# A minibinder for a stress-response A/B barrel domain-containing protein from unclassified Haladaptatus

Target sequence: MSSNITQDKHVKLFVRVNPSLGAEQQKQEVIDRLRTLEQKGKIGNVDVHVWRREIRIDGPLKETEYHKSVMNHVDEFERWLAENNTSMDDFFSHRDIDSSISNERYSVISLPFICLAVYQDDELRDFYPHRDSATPHTVHDGLDRLEIEDSRKGTQ

Starting binder sequence: HRRVIFTFYVRNGDDDEPRDRDRDGASVIRVELDFDADEFTPSLMRMLIEMVEEQFAERRLNRQ

Structure prediction before any mutation:
Amino acid sequence: MSSNITQDKHVKLFVRVNPSLGAEQQKQEVIDRLRTLEQKGKIGNVDVHVWRREIRIDGPLKETEYHKSVMNHVDEFERWLAENNTSMDDFFSHRDIDSSISNERYSVISLPFICLAVYQDDELRDFYPHRDSATPHTVHDGLDRLEIEDSRKGTQ
Amino acid sequence: HRRVIFTFYVRNGDDDEPRDRDRDGASVIRVELDFDADEFTPSLMRMLIEMVEEQFAERRLNRQ
């Protein structure tokens, strides 16, 4: 009765555009592993989202669909982390900026280089990275978990 | 306030696919902004271009 659970999973991967060659190779490896799971039909689909190092909360682009999407995702992830992350680490750091160059004051949220969100039944079920007590759970750990589930279900 | 629509077009490097541009809006990004004339600065334009570049990168990664 549980044979369709993995096809109900929807995975979102958030990555930065990063000029570092090593970081780009790691990003591509994560994408390739997720695409393999998707091609096997073991997860429903994979959506890749691209973002920057930070987003300006109340900037001139705030009404764009892109900005709204990023802010909605950040809000959702912060709520999940507040309920499930036991570390005081701040994966989405909020900072106030006082720019003497532009003579502006504004706030930004730092965005992770990479993060992985796993949805099931339209609900956010897992988010990486996070910490449970002193134990880190990285994006790599999330991929391993998805692949282990795939291996068990593939032994029909 | 002025309502301005910026349309960004990316050539896919395949000139024999004009139907793809017509059928696939993914090669075009439109951004509507509402601003006063003195808010149209080089800094705003840089932010807009970076946002658009991120959206095109996102579309490319989802086509892999």
């Amino acid at each position: 009765m549980s044979s369709n659970i993995t096809q109900d999973k929807h995975v979102k991967l958030f990555v930065r555009v990063n000029p570092s060659l090593g970081a780009e190779q790691q990003k591509q490896e994560v994408i390739d592993r997720l695409r393999t799971l998707e091609q096997k039909g073991k997860i429903g689909n994979v959506d890749v989202h691209v973002w920057r190092r930070e987003i300006r909360i109340d900037g001139p682009l705030k009404e764009t669909e892109y900005h709204k999407s990023v802010m909605n995702h950040v809000d959702e992830f912060e709520r999940w982390l507040a309920e499930n992350n036991t570390s005081m680490d701040d994966f989405f750091s909020h900072r106030d900026i006082d720019s003497s160059i532009s003579n502006e004051r504004y706030s930004v949220i730092s965005l992770p280089f990479i993060c992985l969100a796993v949805y099931q039944d339209d609900e956010l079920r897992d988010f990486y990275p996070h910490r449970d007590s002193a134990t880190p759970h990285t994006v790599h750990d999330g991929l391993d978990r998805l692949e282990i589930e795939d291996s068990r279900k593939g032994t029909q | 306030h002025r309502r301005v629509i910026f349309t960004f077009y990316v050539r896919n490097g395949d000139d024999d696919e004009p139907r793809d541009r017509d059928r696939d809006g993914a090669s075009v990004i439109r951004v509507e902004l509402d601003f006063d004339a003195d808010e149209f600065t080089p800094s705003l334009m840089r932010m807009l271009i970076e946002m658009v570049e991120e959206q095109f990168a996102e579309r490319r990664l989802n086509r892999q």

All structures and changes in binding described here were computed, not measured.

## The binder helix at target Val50

The first candidate, p.Glu58Leu, was built from the starting design and was predicted to be a much weaker binder. Binder Glu58 had packed against His49 and Val50 on a target strand and hydrogen-bonded to the Val50 backbone. Leucine's side chain cannot make that bond, and no reliable complex emerged. The starting design remained the parent sequence, the best so far, on which each candidate was built.

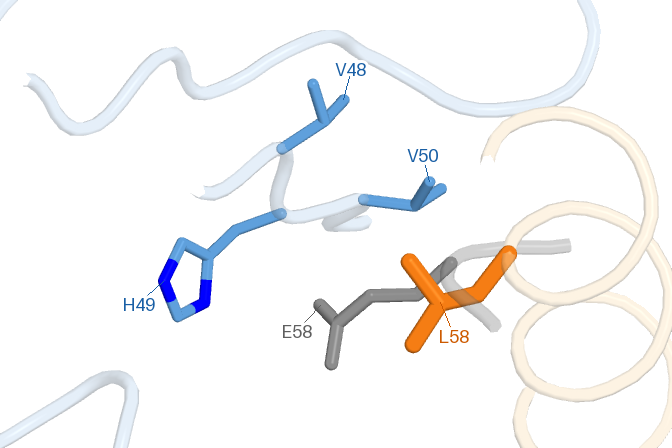
The p.Glu58Leu site beside target Val48, His49 and Val50, with the old side chain gray, the new one orange and target residues blue. In every panel, a dashed line is a polar contact in that particular model; the discussion ignores those that don't recur across predictions.

The replacement p.Ala57Leu made essentially no difference to predicted complex formation. Alanine and leucine both rested on target Val50, so the extra hydrocarbon apparently fitted without finding a new partner. The parent sequence kept Ala57.

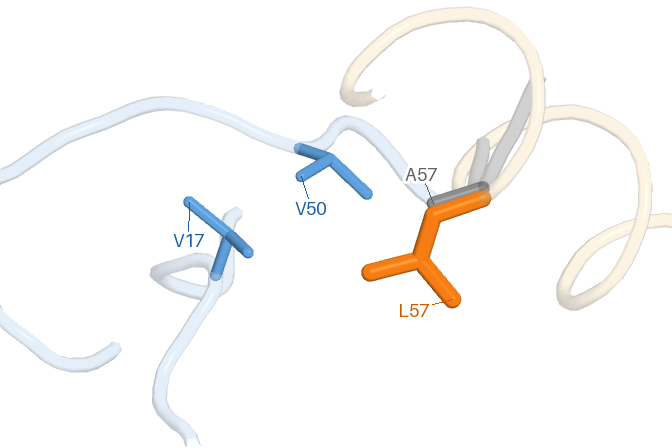
The p.Ala57Leu site with target Val17 and Val50.

## Around target Arg52 and Tyr66

As a result of p.Met47Lys/p.Glu50Gln/p.Ala57Glu, much of the predicted affinity was lost. Binder Met47 had lain against target Pro60, Glu50 had formed a salt bridge with target Arg52, and Ala57 had touched target Val50. The candidate put charges at two nonpolar contacts and neutralized the acid. It could not be placed with confidence, and the three effects could not be separated.

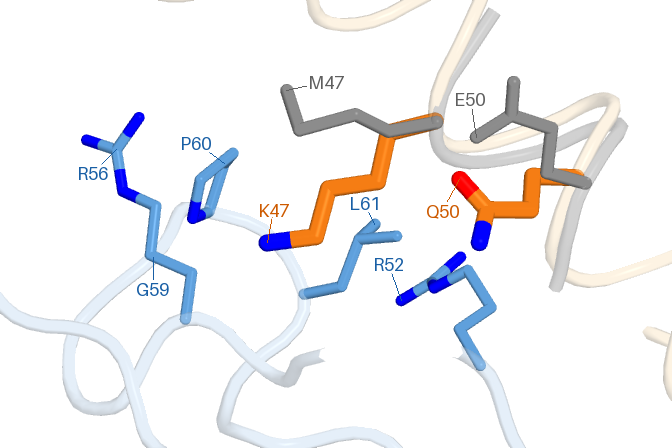
The p.Met47Lys and p.Glu50Gln sites, overlaid on the parent pose, near target Arg52, Pro60 and Leu61.

Next came p.Met51Lys/p.Glu54Lys, modelled as a far looser binder than the parent sequence. Binder Met51 had packed among target Leu61, Thr64 and Tyr66. Binder Glu54 had lain on target Val50, paired with Arg52 and hydrogen-bonded to Tyr66. Two lysines near an arginine plausibly brought repulsion, though there was no dependable pose to inspect.

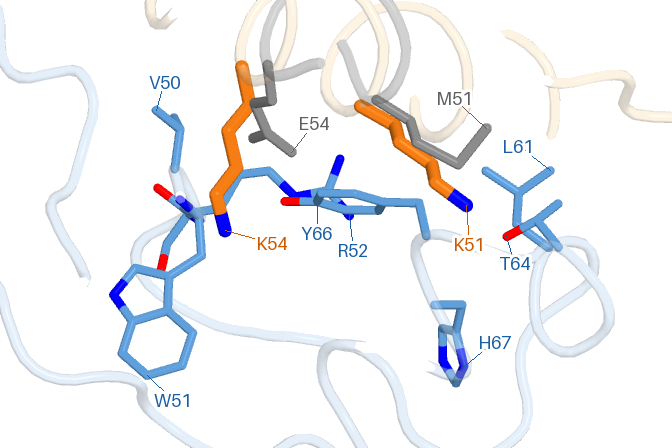
The p.Met51Lys/p.Glu54Lys variant laid onto the parent pose, with target Val50, Arg52, Leu61, Thr64 and Tyr66.

Set against the parent sequence, p.Glu54Ala was predicted to bind better. Alanine gave up the salt bridge to target Arg52 and the hydrogen bond to Tyr66, keeping only the packing on Val50. Those polar bonds may not have repaid the cost of stripping water from a carboxylate, whereas a methyl group suits both a valine neighbor and a helix. This candidate became the parent sequence.

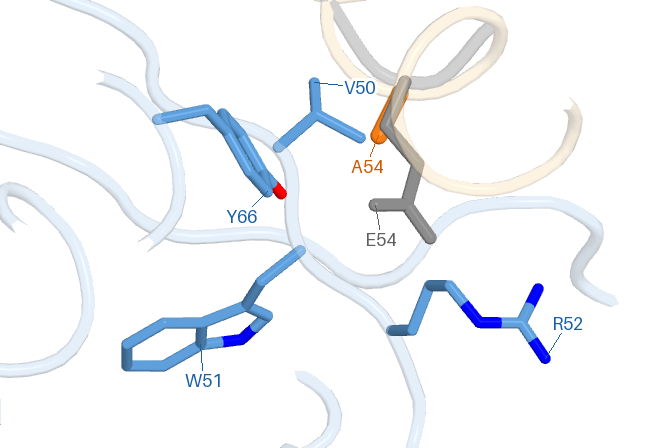
The p.Glu54Ala site with target Val50, Arg52 and Tyr66.

## Along the helix and its neighboring strand

Carrying p.Val31Phe/p.Ala57Met/p.Leu61His, the binder was expected to be much weaker. Binder Val31, on a strand, had grazed target Thr64, while phenylalanine found no lasting contact. Met57 still lay on target Val50, and binder Ala54 gained target Val17. His61 kept leucine's packing on target Ile31 and Val48, along with its main-chain hydrogen bond to Arg35. Such similar contacts did not explain the loss, although a polar ring might suit that aliphatic patch poorly.

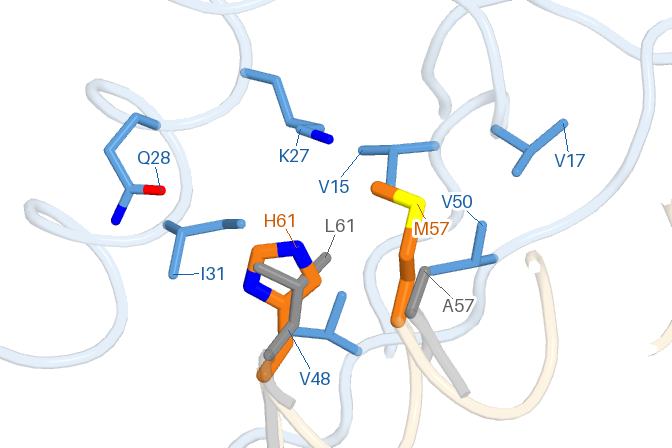
The p.Leu61His and p.Ala57Met sites with target Val17, Ile31, Val48 and Val50.

The p.Met51Phe candidate was computed to be far weaker than the parent sequence. Flexible methionine had fitted against target Leu61, Thr64 and Tyr66, but phenylalanine yielded no credible complex. Since both are hydrophobic, the rigid ring's shape and bulk were the likelier problem.

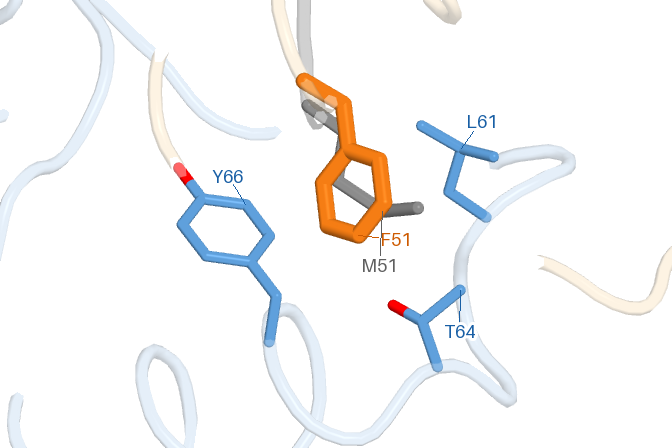
The p.Met51Phe site among target Leu61, Thr64 and Tyr66.

For p.Glu53Asn/p.Glu58Leu/p.Gln64Pro, the predicted consequence was a large loss of binding, with no settled pose. Binder Glu53 had only brushed target Asn18, Glu58 had packed on target His49 and Val50, and the terminal Gln64 had hydrogen-bonded to target Gln28. Leu58 had already been damaging alone, so this said little about the other replacements.

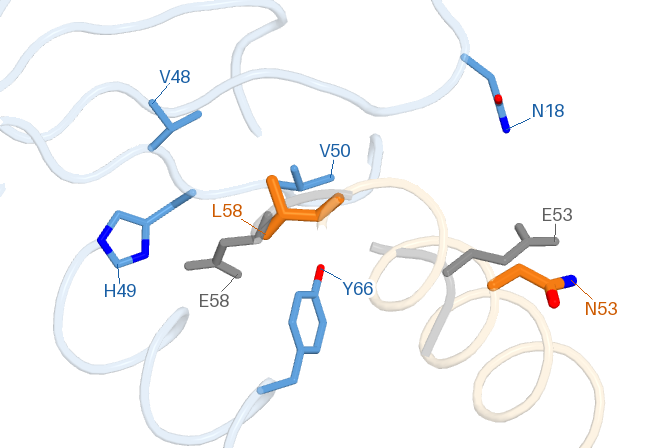
The p.Glu58Leu and p.Glu53Asn sites with target Asn18, His49 and Val50.

With p.Leu48Val/p.Glu50Arg/p.Leu61Gln, predicted affinity fell sharply. Binder Leu48 had made only glancing contact with target Leu61. The other replacements looked more disruptive: arginine stood where an acid had paired with target Arg52, and polar glutamine where leucine had covered target Ile31 and Val48. The binding position became uncertain, and no one replacement could be blamed.

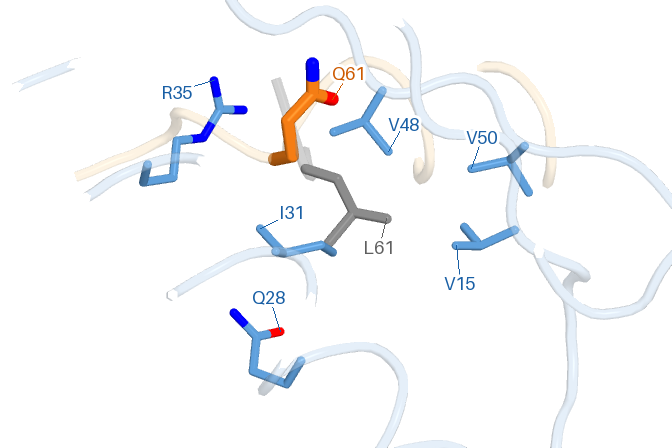
The p.Leu61Gln site, overlaid on the parent pose, with target Ile31, Arg35 and Val48.

The candidate p.Leu33Tyr/p.Glu58Gln/p.Gln64Asp was modelled as a much looser binder. On the binder strand, Tyr33 packed on target Thr64, whereas leucine had packed on target Leu61. Asp64 lost the bond to target Gln28. Gln58 kept the packing on target His49 and Val50 and made the Val50 backbone hydrogen bond, which this parent's glutamate lacked. That bond was evidently not enough to carry the combination.

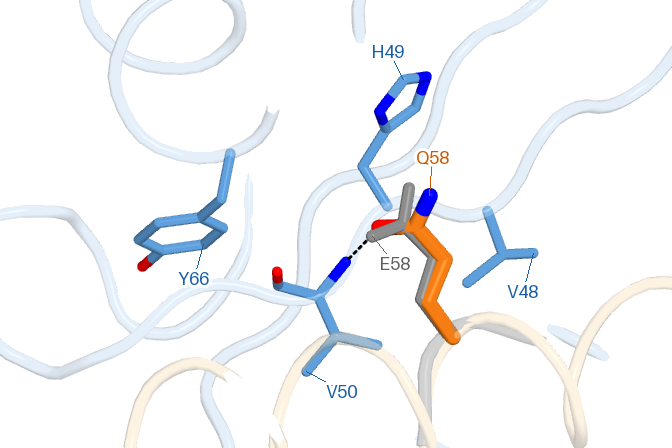
The p.Glu58Gln site with target Val48, His49, Val50 and Tyr66.

Compared with the parent sequence, p.Glu58Phe came out far worse in predicted binding. Glutamate's packing on target His49 and Val50 gave way to an unresolved complex. Together with the leucine result, this suggested that hydrophobic bulk was a poor match for the strand's exposed polar backbone.

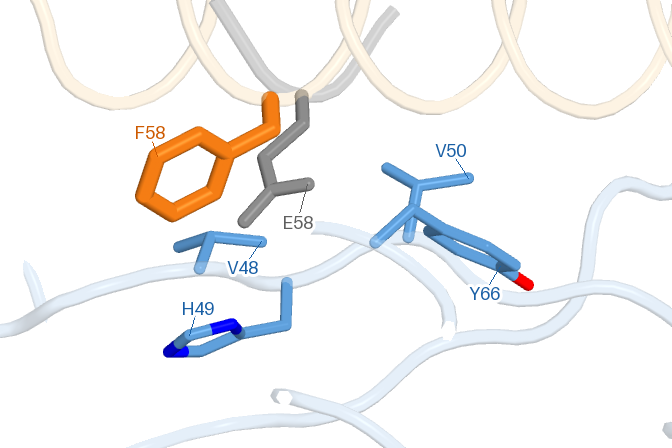
The p.Glu58Phe site beside target Val48, His49 and Val50.

## Between target Arg52 and the Val48 strand

Carrying p.Phe35Ile/p.Glu50Ala/p.Met51Asn, the binder was expected to be stronger than the parent sequence. Neither residue at binder position 35 held a steady target contact. Ala50 surrendered the salt bridge but still packed on target Arg52. Asn51 hydrogen-bonded to that arginine and kept methionine's contact with target Tyr66, while releasing Leu61 and Thr64. Binder Val31 now packed on target Thr64, and binder Leu44 on target Leu61.

A compact, neutral amide may have fitted between arginine and tyrosine where lysine or phenylalanine could not, though the gain belonged to the three replacements together. All were carried into the new parent sequence.

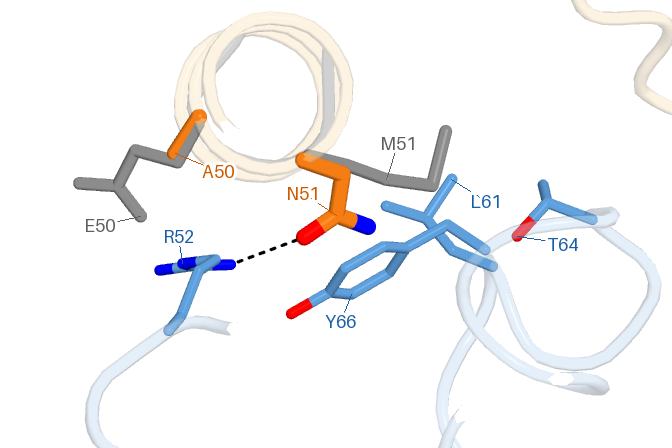
The p.Met51Asn and p.Glu50Ala sites with target Arg52, Leu61, Thr64 and Tyr66.

The p.Gln55Asp/p.Leu61Ser/p.Asn62Tyr candidate was predicted to be far weaker. Binder Gln55 had packed on target Tyr66, Leu61 had covered target Ile31 and Val48, and Asn62 had packed on Val48 and hydrogen-bonded to its backbone. Shortening the first two side chains and enlarging the third probably disturbed several contacts at once, and no trustworthy pose remained.

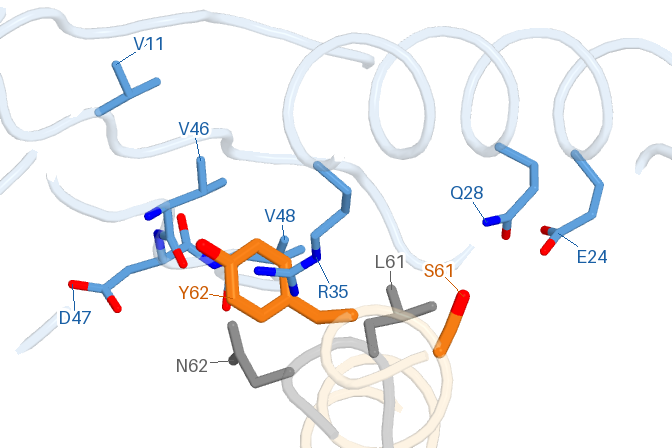
The p.Asn62Tyr and p.Leu61Ser sites, overlaid on the parent pose, near target Arg35, Asp47 and Val48.

The consequence of p.Glu58Asn was a large computed loss, again without a well-defined complex. In this parent, binder Glu58 both packed on target His49 and Val50 and bonded to the Val50 backbone. Asparagine is polar but shorter and uncharged, so the site seemed to need glutamate's reach, its charge, or both.

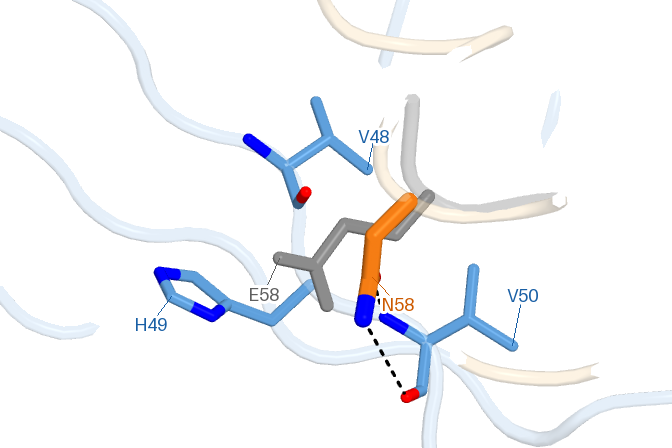
The p.Glu58Asn site with target Val48, His49 and Val50.

As a result of p.Met47Leu/p.Ala54Gly/p.Glu58Ser, predicted affinity dropped steeply. Binder residue 47 shifted from target Pro60 to Leu61. Gly54 merely skimmed target Val17 and Val50, where alanine had packed on Val50. Ser58 still touched Val50 but lost His49 and the backbone bond, and binder Asn51 lost its bond to target Arg52. The smaller residues appeared to thin the center of the interface, and glycine may also have loosened the helix.

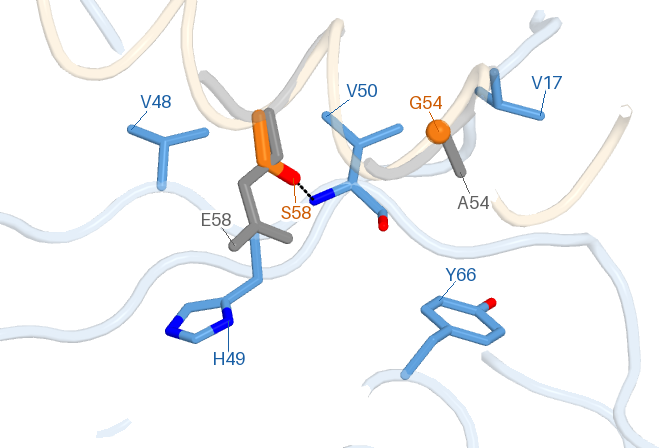
The p.Glu58Ser and p.Ala54Gly sites with target Val17, His49 and Val50.

Evaluated alone, p.Asn62Tyr gave a much looser predicted binder, whose position was uncertain. The small amide of binder Asn62 had sat against target Val48 and bonded to its backbone, a geometry that a long aromatic side chain was unlikely to reproduce. This replacement could by itself have accounted for the earlier loss in the triple that contained it.

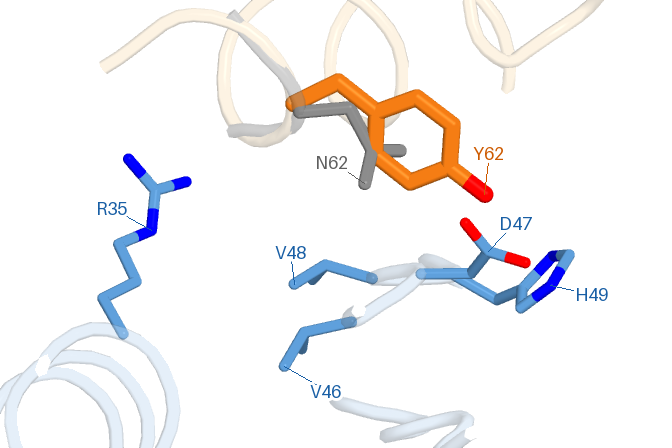
The p.Asn62Tyr site with target Val46, Asp47, Val48 and His49.

## The target loop at Pro60 and Leu61

Relative to the parent sequence, p.Met47Glu/p.Leu48Ala was predicted to bind better. Binder Glu47 packed on target Leu61, whereas methionine had lain on Pro60. Ala48 also packed on target Leu61, which the larger leucine had scarcely reached. Binder Ile35 and Glu39 gained contacts with target Pro60, while Val31 lost target Thr64. Removing bulk may have let the loop settle closer between the binder's helix and strand, though neither replacement was tested alone. Both were kept.

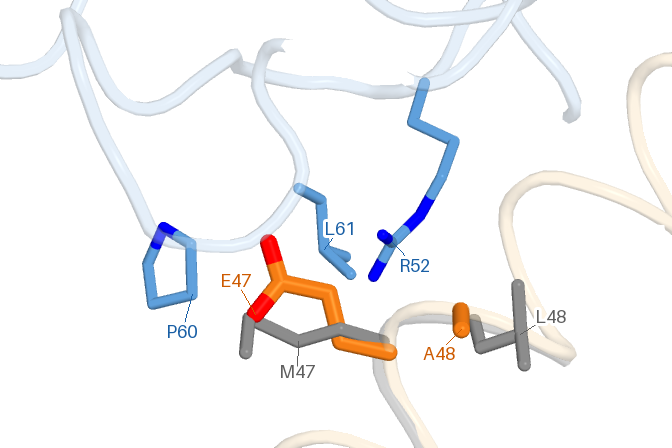
The p.Met47Glu/p.Leu48Ala sites with target Arg52, Pro60 and Leu61.

## The whole interface

That last candidate was the best overall, with a confidently modelled interface and far better predicted binding than the start. It carried p.Phe35Ile/p.Met47Glu/p.Leu48Ala/p.Glu50Ala/p.Met51Asn/p.Glu54Ala.

Final binder sequence: HRRVIFTFYVRNGDDDEPRDRDRDGASVIRVELDIDADEFTPSLMREAIANVEAQFAERRLNRQ

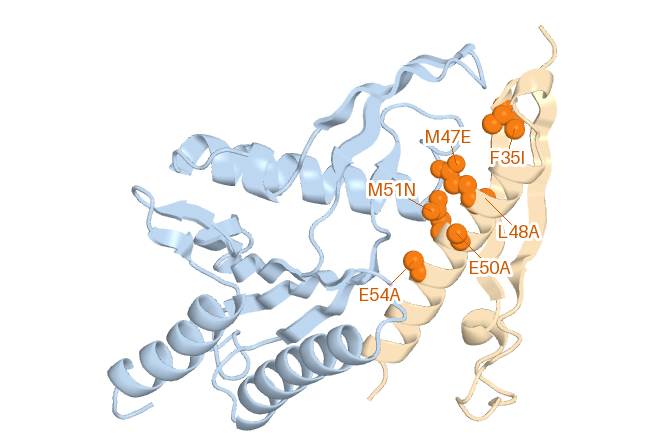
The final complex, with the target pale blue, the binder pale orange and side chains that differ from the start as orange spheres.

The predictions favored a helix held against the target's Val48–Val50 strand by two polar side chains, binder Glu58 and Asn62, each bonded to the backbone. Leucine, phenylalanine or asparagine at 58, or tyrosine at 62, was enough for a large predicted loss. Beside them, aliphatic binder Leu61 covered target Ile31 and Val48. Every candidate with a polar residue there fared badly, though always alongside other replacements.

Facing target Val50, alanine was favored over glutamate at binder position 54, and position 57 accepted alanine or leucine. Around target Arg52 and Tyr66, the preferred set was neutral: binder Ala50, Asn51 and the original Gln55. Salt bridges to Arg52 were dispensable, while an aromatic ring at 51 and combinations placing positive charge nearby were disfavored.

At the target's Pro60–Leu61 loop, the predictions favored packing by binder Leu33, Ile35, Glu39 and Leu44, with Glu47 and a small Ala48 alongside. Overall, they favored keeping the backbone-bonding residues and avoiding added bulk or positive charge on the middle of the helix's binding face.